Shaping a nanobody against a Bacteroides tetratricopeptide repeat protein

A phenylalanine sits in a loop beside a group of helices, offering an aromatic ring to anything that approaches. It belongs to our target, a tetratricopeptide repeat protein from Bacteroides, of which this sequence may be a single domain.

Target: MRVRHTKLLSLLFSLTTILLHAGEIPTDTLLAHFYNRAANLMEEGHYDEAQRSFDSAFATRNVKHSFMYPILLNEQATLLVYVGKTEEAFAMKKKCAPLPAADK

Starting binder, a nanobody of 122 residues: QVQLVESGGGSVQPGGSLRLSCVVSGYTFSRRASGWFRQVPGKGLEWVSGIYESDGITYYADSVKGRFTISQDNAKNTVYLQMNSLKPEDTAMYYCAAFGSTRKSRISKMYWGKGTQVTVSS

Predicted starting complex, target first:
Amino acid sequence: MRVRHTKLLSLLFSLTTILLHAGEIPTDTLLAHFYNRAANLMEEGHYDEAQRSFDSAFATRNVKHSFMYPILLNEQATLLVYVGKTEEAFAMKKKCAPLPAADK
Amino acid sequence: QVQLVESGGGSVQPGGSLRLSCVVSGYTFSRRASGWFRQVPGKGLEWVSGIYESDGITYYADSVKGRFTISQDNAKNTVYLQMNSLKPEDTAMYYCAAFGSTRKSRISKMYWGKGTQVTVSS
Repeated sequence: MRVRHTKLLSLLFSLTTILLHAGEIPTDTLLAHFYNRAANLMEEGHYDEAQRSFDSAFATRNVKHSFMYPILLNEQATLLVYVGKTEEAFAMKKKCAPLPAADK
Repeated sequence: QVQLVESGGGSVQPGGSLRLSCVVSGYTFSRRASGWFRQVPGKGLEWVSGIYESDGITYYADSVKGRFTISQDNAKNTVYLQMNSLKPEDTAMYYCAAFGSTRKSRISKMYWGKGTQVTVSS
């Protein structure tokens, strides 16, 4: 059993609070929003919508300098596997060098 | 169900210290990364610090480098934020966040705590 409305409410609360209190939304806040939206859509099998949410994440200013960037690359690769784009997924995983892949 | 519970917030004078704890519960949760965020009234949510589970490498926002230390105790499923040399600008609601997956879903997600208040004032 999934706690879908609890996750959604938590995400919506965080984003609503940010919008009510901020003139500028921090990069990591936007990335967390776009990622969790993509993850929920992937769970529901809505892969095209999930891809669009990843696209929004990668278009976010300064995404490559974010703590979230290695996470985004790894999870984008997962979506690519789900839609049968295995070669693209493999190429994306190579960009995840700082991500917690196995230590050597 | 994954739950993150922060504790250790409170009021302190400038220059003081506090240690925040975040207990991650849910035996089915496989945590891959953890972090702390904060929200100042009238401003957006600001990332403070993060740690990746696999290699233990820590990251800090420039505004807290040298003053704050993130750590973890995996046996207790707990993430800590040691906050030293506190300034009035550090006054905020502090949220723990964790990235990971449950046994019922291989898709990792960000999970958030309810927050703990830190107030730094004379």

All structures and outcomes here are computed, and real binding may differ. Residues are numbered sequentially along each chain, not by an antibody scheme. Mutations are always in the binder, and each design is compared with its parent, the best design so far.

The first design makes R106P/M110I in CDR3. The starting binder cannot be placed reliably on the target, so the old residues have no contacts to describe. This design ranks better and becomes the parent. Its Ile110 nestles against the target's Ala32, Tyr35, Asn36 and Met68, with a backbone hydrogen bond to Asn36, while Pro106 only grazes the target's Glu43. Isoleucine may fill a hydrophobic patch and proline may stiffen the loop, but their contributions cannot be separated.

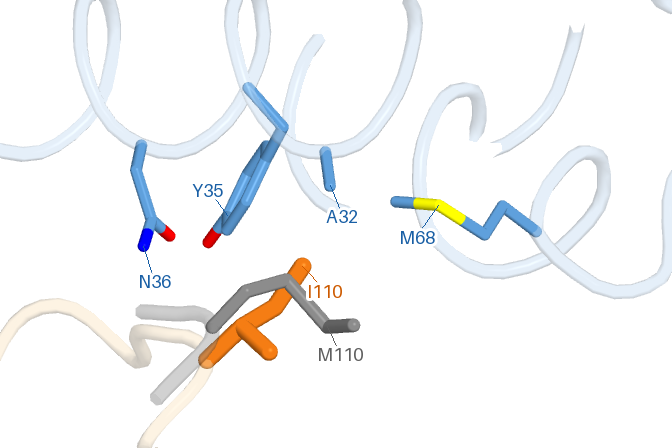
M110I beside the target's Ala32, Tyr35, Asn36 and Met68, with the old side chain in gray, the new one in orange and target residues in blue. The close-ups each come from a single predicted structure, whose polar contacts are dashed; a bond that most other predictions lack is treated as absent in the text.

I107M/I110L changes that isoleucine and another in CDR3, Ile107, which lies against the target's Ala39, Met42, Glu43 and Tyr82 and hydrogen-bonds to Glu43 through its backbone. Predicted affinity falls sharply, and the binder has no dependable placement. Both replacements are hydrophobic but lack isoleucine's branch next to the backbone, suggesting that shape matters.

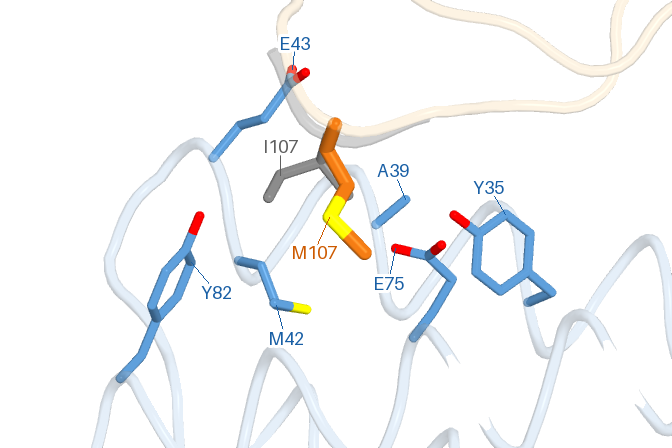
I107M with the target's Ala39, Met42, Glu43 and Tyr82.

I107M alone tests the same contacts of Ile107. The design ranks worse. Met107 keeps all of them except the target's Tyr82. The binder's Ser105 gains a hydrogen bond to Glu43, but its Trp47, Tyr52 and Phe99 each lose an interaction. Methionine probably seats the loop less well. Since a pose survives here, I110L likely contributed to the previous collapse.

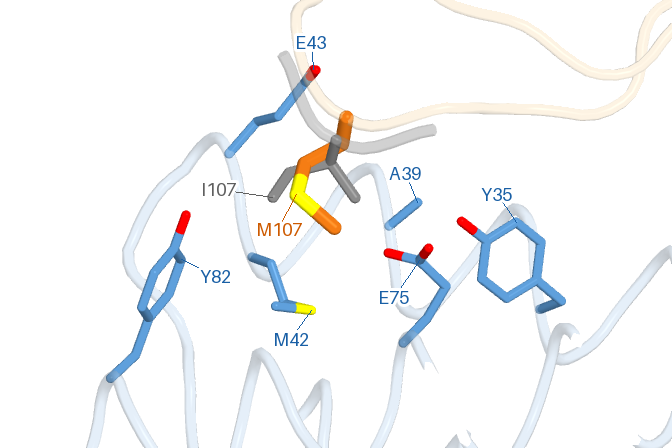
I107M near the target's Tyr35, Met42, Glu43 and Tyr82.

In A33Y/S105Y, Ala33 of CDR1 starts out brushing the target's Phe67 and Ile71, and Ser105 of CDR3 brushing its Glu43. The modelled interface deteriorates badly, leaving no trustworthy pose. A light contact need not mean spare room, and either tyrosine could be too large.

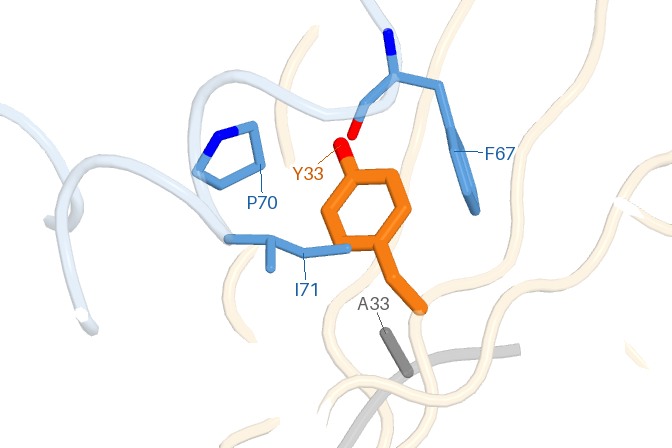
A33Y with the target's Phe67, Pro70 and Ile71.

I51P/S105G alters the same serine along with Ile51 of CDR2, which just reaches the target's Phe67. This is expected to be a much weaker binder, and its position is unresolved. Proline may disrupt the strand leading into CDR2, or glycine may loosen CDR3.

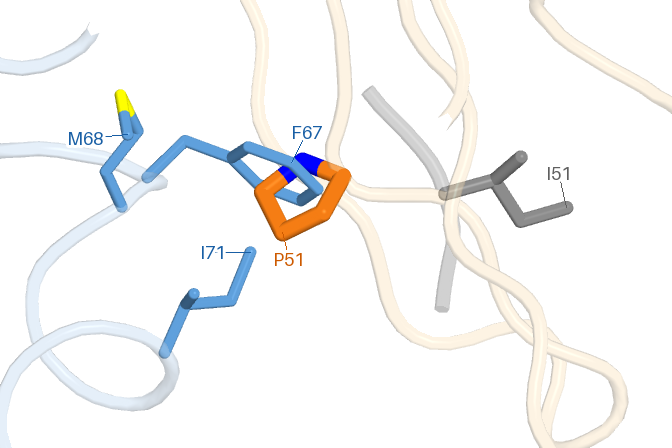
I51P, overlaid on the parent's pose, near the target's Phe67, Met68 and Ile71.

S34T/I110M changes Ser34 of CDR1, in slight contact with the target's Phe67, and returns Ile110, on the patch around the target's Tyr35, to methionine. It ranks worse and cannot be placed with confidence. That fits a preference for isoleucine at 110, although the threonine may share responsibility.

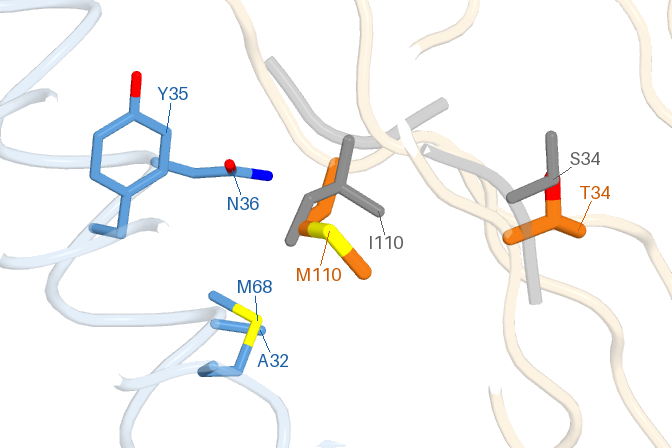
I110M, from S34T/I110M, with the target's Ala32, Tyr35, Asn36 and Met68.

K109R concerns a CDR3 lysine that touches and hydrogen-bonds to the target's Asn40 and forms a salt bridge with its Glu43. Predicted affinity falls. Arg109 preserves those interactions and also meets the target's Ala39, but the binder's Ile107 loses Tyr82. The bulkier charged group may nudge the loop out of position.

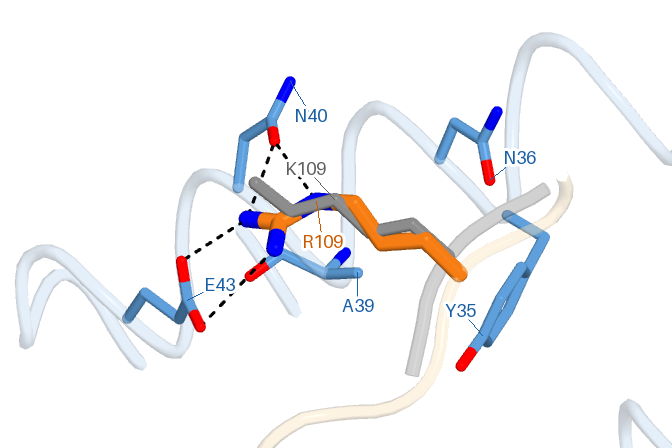
K109R beside the target's Ala39, Asn40 and Glu43.

S54D/K109R pairs that lysine mutation with one at Ser54 of CDR2, which rests on the target's Pro100. Again the design ranks worse. Arg109 holds the hydrogen bond and salt bridge, while Asp54 finds no lasting partner. Arginine alone was already unfavorable, so the effect of aspartate is unclear.

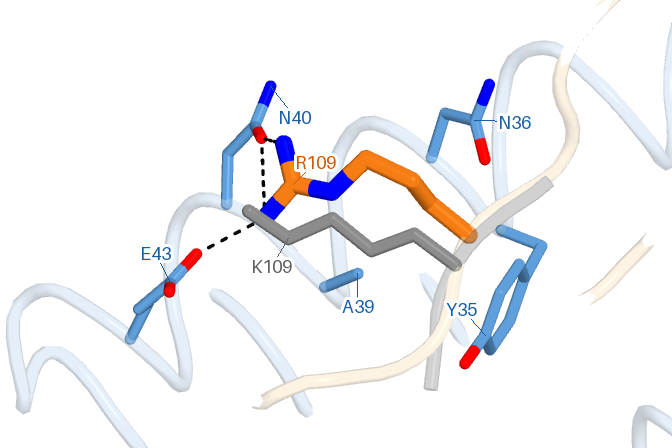
K109R, from S54D/K109R, with the target's Asn36, Asn40 and Glu43.

F99M replaces a CDR3 ring lying against the target's Tyr35, Ile71 and Glu75. The modelled interface deteriorates. Met99 reaches the first two but not Glu75, plausibly because a thin, flexible chain covers less surface than a flat ring.

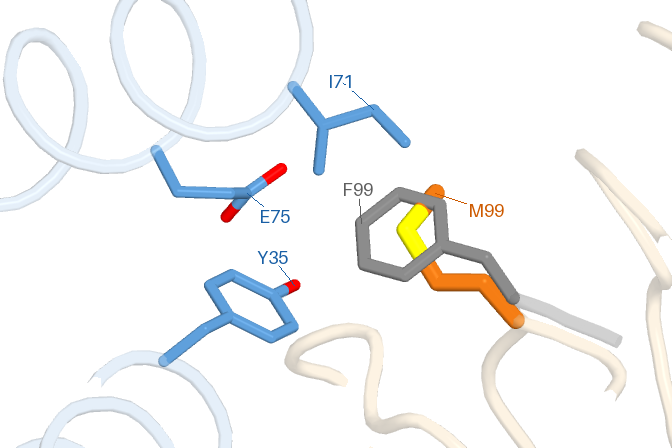
F99M with the target's Tyr35, Ile71 and Glu75.

G50S/Y52H falls in CDR2. Gly50 skims the target's Phe67, while Tyr52 hydrogen-bonds to that residue's backbone and contacts Phe67, Pro70, Ile71 and Leu99. The design ranks far worse, with no credible pose. Histidine is shorter and more polar than tyrosine and may fail in both roles, while serine could crowd Phe67.

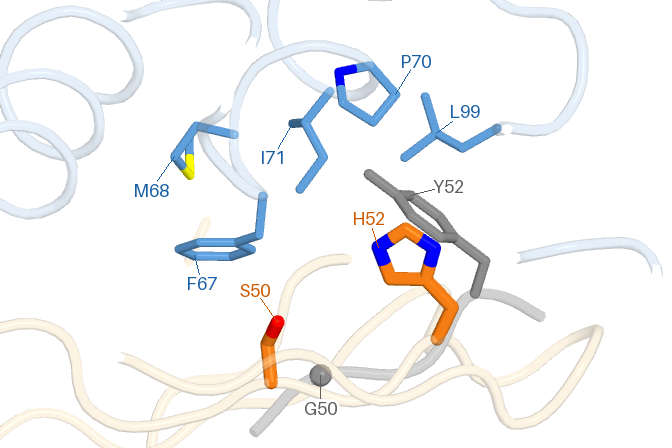
G50S/Y52H near the target's Phe67, Pro70, Ile71 and Leu99.

D55L changes a CDR2 aspartate at the fringe of the target's Pro98. Predicted affinity rises, and this design becomes the parent. Leu55 makes no consistent target contact, but the pose shifts. The binder's Phe99 trades the target's Tyr35 and Glu75 for Phe67 and Met68. Framework residue Trp47 gains a backbone hydrogen bond to the target's Asp28, and Ile107 loses its bond to Glu43. The benefit appears indirect, and the contacts do not reveal its cause.

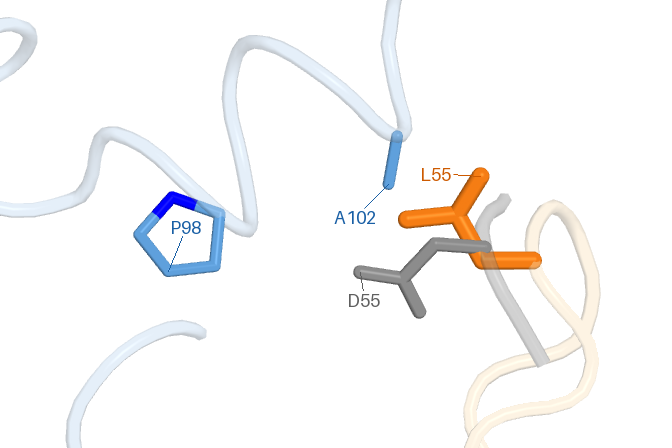
D55L with the target's Pro98 and Ala102.

In R32I/I57D, Arg32 of CDR1 initially touches the target's Asn74 and forms a salt bridge with its Glu75, while Ile57 of CDR2 has no regular partner. The modelled interface improves, and both mutations pass into the new parent. Ile32 now leans on the target's Ile71, and Asp57 stays free. A hydrophobic contact may be worth more than an exposed salt bridge, though neither mutation is tested alone.

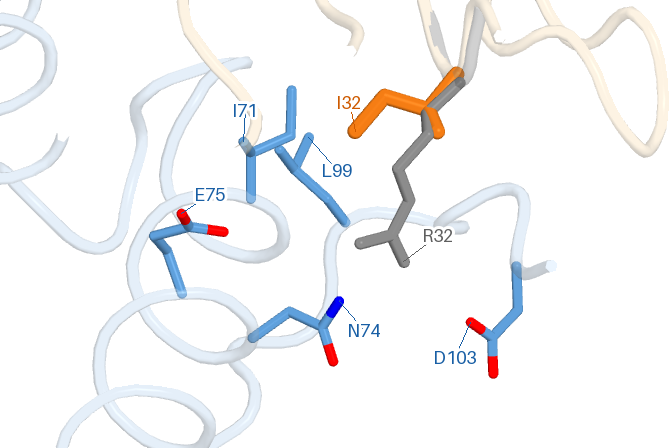
R32I beside the target's Ile71, Asn74 and Glu75.

D57A/I110G replaces that free aspartate and Ile110, which now contacts the target's Ala32, Tyr35 and Asn36. A much weaker binder is expected. Gly110 retains only the backbone bond to Asn36. Ala57 grazes the target's Ala102, and the binder's residues 58 to 60 gain contacts with Ala102 and Asp103. These apparently cannot make up for the missing side chain at 110.

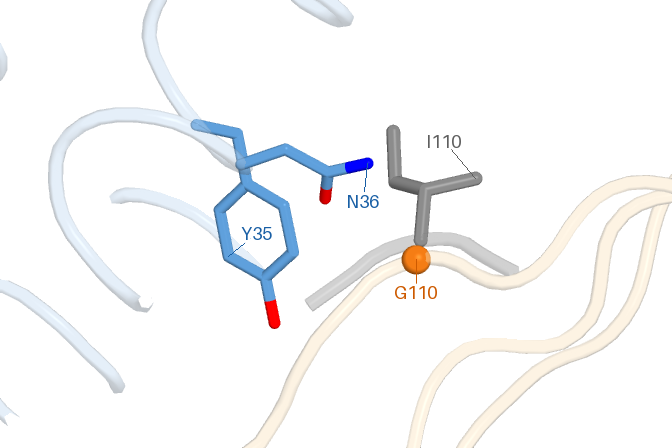
I110G, with the parent overlaid on the new pose, near the target's Tyr35 and Asn36.

S54M/Y59W involves Ser54, by now without a steady contact, and Tyr59 of CDR2, which covers the target's Phe67, Leu99 and Pro100. The ranking is essentially unchanged, and the parent stays. Met54 remains unengaged, while Trp59 keeps Phe67 and exchanges the other two for the target's Ser66. Either aromatic ring seems serviceable here.

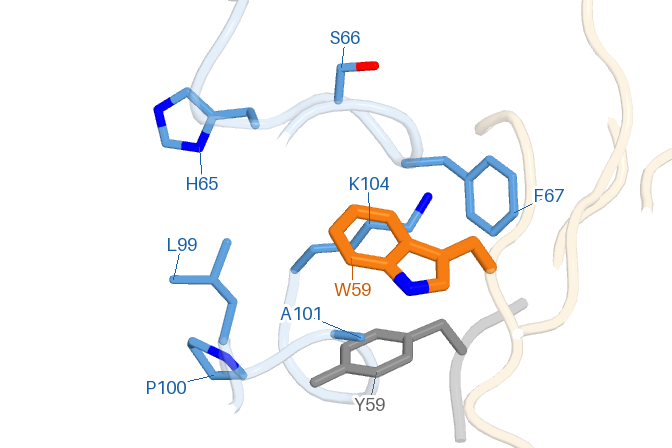
Y59W with the target's Ser66, Phe67, Leu99 and Pro100.

Y52I/I110W changes both Tyr52, hydrogen-bonded to the target's Phe67 and lying along Pro70 and Ile71, and Ile110 on the Tyr35 patch. Predicted affinity drops steeply. The pose shifts, and Ile52 touches the target's Phe67 and Leu99 without the hydrogen bond. Trp110 keeps Ala32 and Asn36 and reaches Phe67 and Met68, but leaves Tyr35. The missing hydroxyl, the oversized ring or both could be responsible.

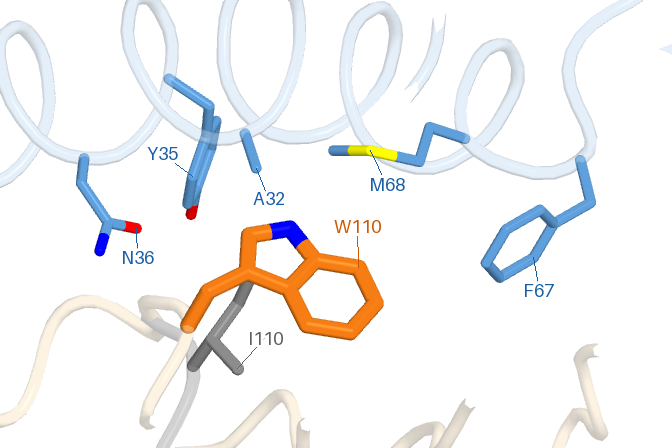
I110W with the target's Ala32, Tyr35, Asn36, Phe67 and Met68.

S54A/F99Y changes the unengaged Ser54 and the binder's Phe99, which sits among the target's Phe67, Met68 and Ile71. It ranks far worse, and no reliable pose remains. Burying a hydroxyl among hydrophobic groups is the likelier cause, though the alanine cannot be excluded.

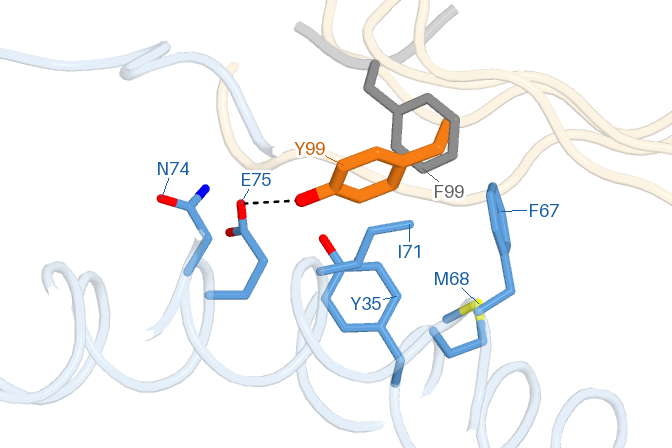
F99Y near the target's Phe67, Met68 and Ile71.

S54N/K109D varies Ser54 again, together with Lys109, partner to the target's Asn40 and Glu43. The modelled interface deteriorates severely. Neither new residue holds a contact, and the pose shifts, taking the binder's Leu45 and Trp47 off the target's Thr29 and Asp28. Aspartate at 109 cannot form the salt bridge and probably repels Glu43.

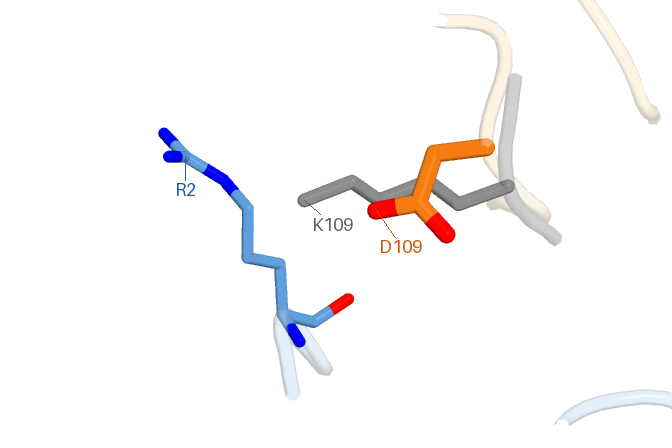
K109D, with the parent overlaid on the new pose, and the target's Arg2.

S34T/Y52D alters two binder residues beside the target's Phe67: Ser34, which skims it, and Tyr52, which bonds to its backbone and also meets Pro70 and Ile71. The design ranks far worse. The binder adopts a different pose, with neither new residue engaged. A short, charged aspartate seems a poor match for this hydrophobic surface, although threonine may also contribute.

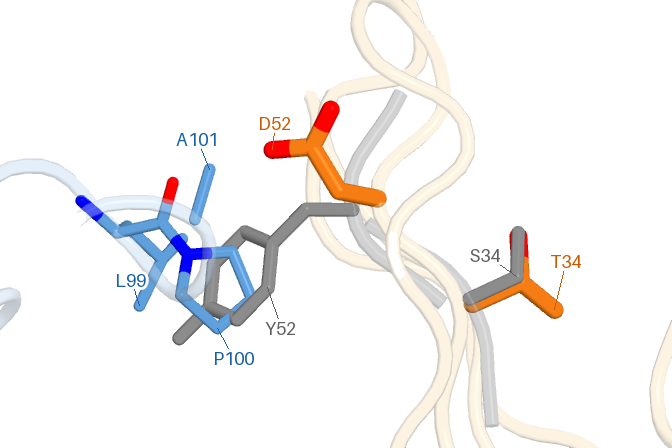
S34T/Y52D, with the parent overlaid on the new pose, and the target's Leu99, Pro100 and Ala101.

The best design overall carries R32I/D55L/I57D/R106P/M110I. It ranks far better than the starting binder, and its interface is predicted with confidence.

Final sequence: QVQLVESGGGSVQPGGSLRLSCVVSGYTFSRIASGWFRQVPGKGLEWVSGIYESLGDTYYADSVKGRFTISQDNAKNTVYLQMNSLKPEDTAMYYCAAFGSTRKSPISKIYWGKGTQVTVSS

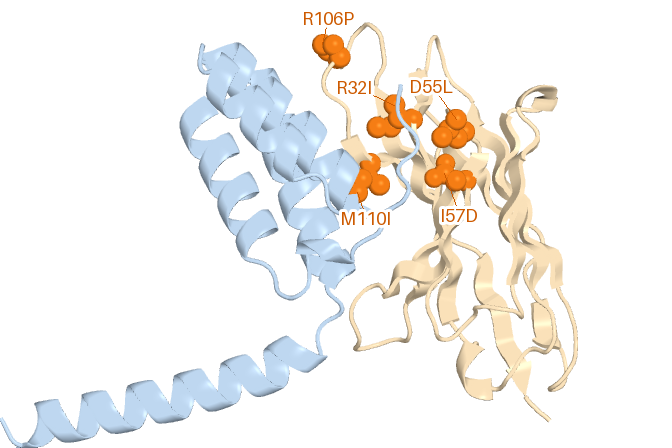
The whole final complex, with the target in pale blue, the binder in pale orange and side chains that differ from the start as orange spheres.

The predictions favor a hydrophobic enclosure around the target's Phe67 and neighboring Ile71. The binder builds it from Ile32, a small Ala33, Trp47, Tyr52, an aromatic residue at 59 and Phe99. Tyrosine at 52 supplies both a ring and a hydrogen bond, whereas 99 appears to want a ring without a hydroxyl.

Along the target's helices, the predictions favor isoleucine at binder position 107 against Met42 and Tyr82, isoleucine at 110 against Ala32, Tyr35 and Asn36, and lysine at 109 for Asn40 and Glu43. Backbone hydrogen bonds from the binder's Leu45, Ser108 and Ile110 complete the interface. Away from direct contact, leucine is preferred to aspartate at 55.

The changes to avoid are methionine at 99 or 107 and arginine at 109, each unfavorable alone. On the less certain evidence of paired mutations, the predictions also discourage a negative charge at 109, tyrosine at 99, replacing Tyr52 or Ile110, and adding bulk at positions 33, 34 and 50 beside the target's Phe67.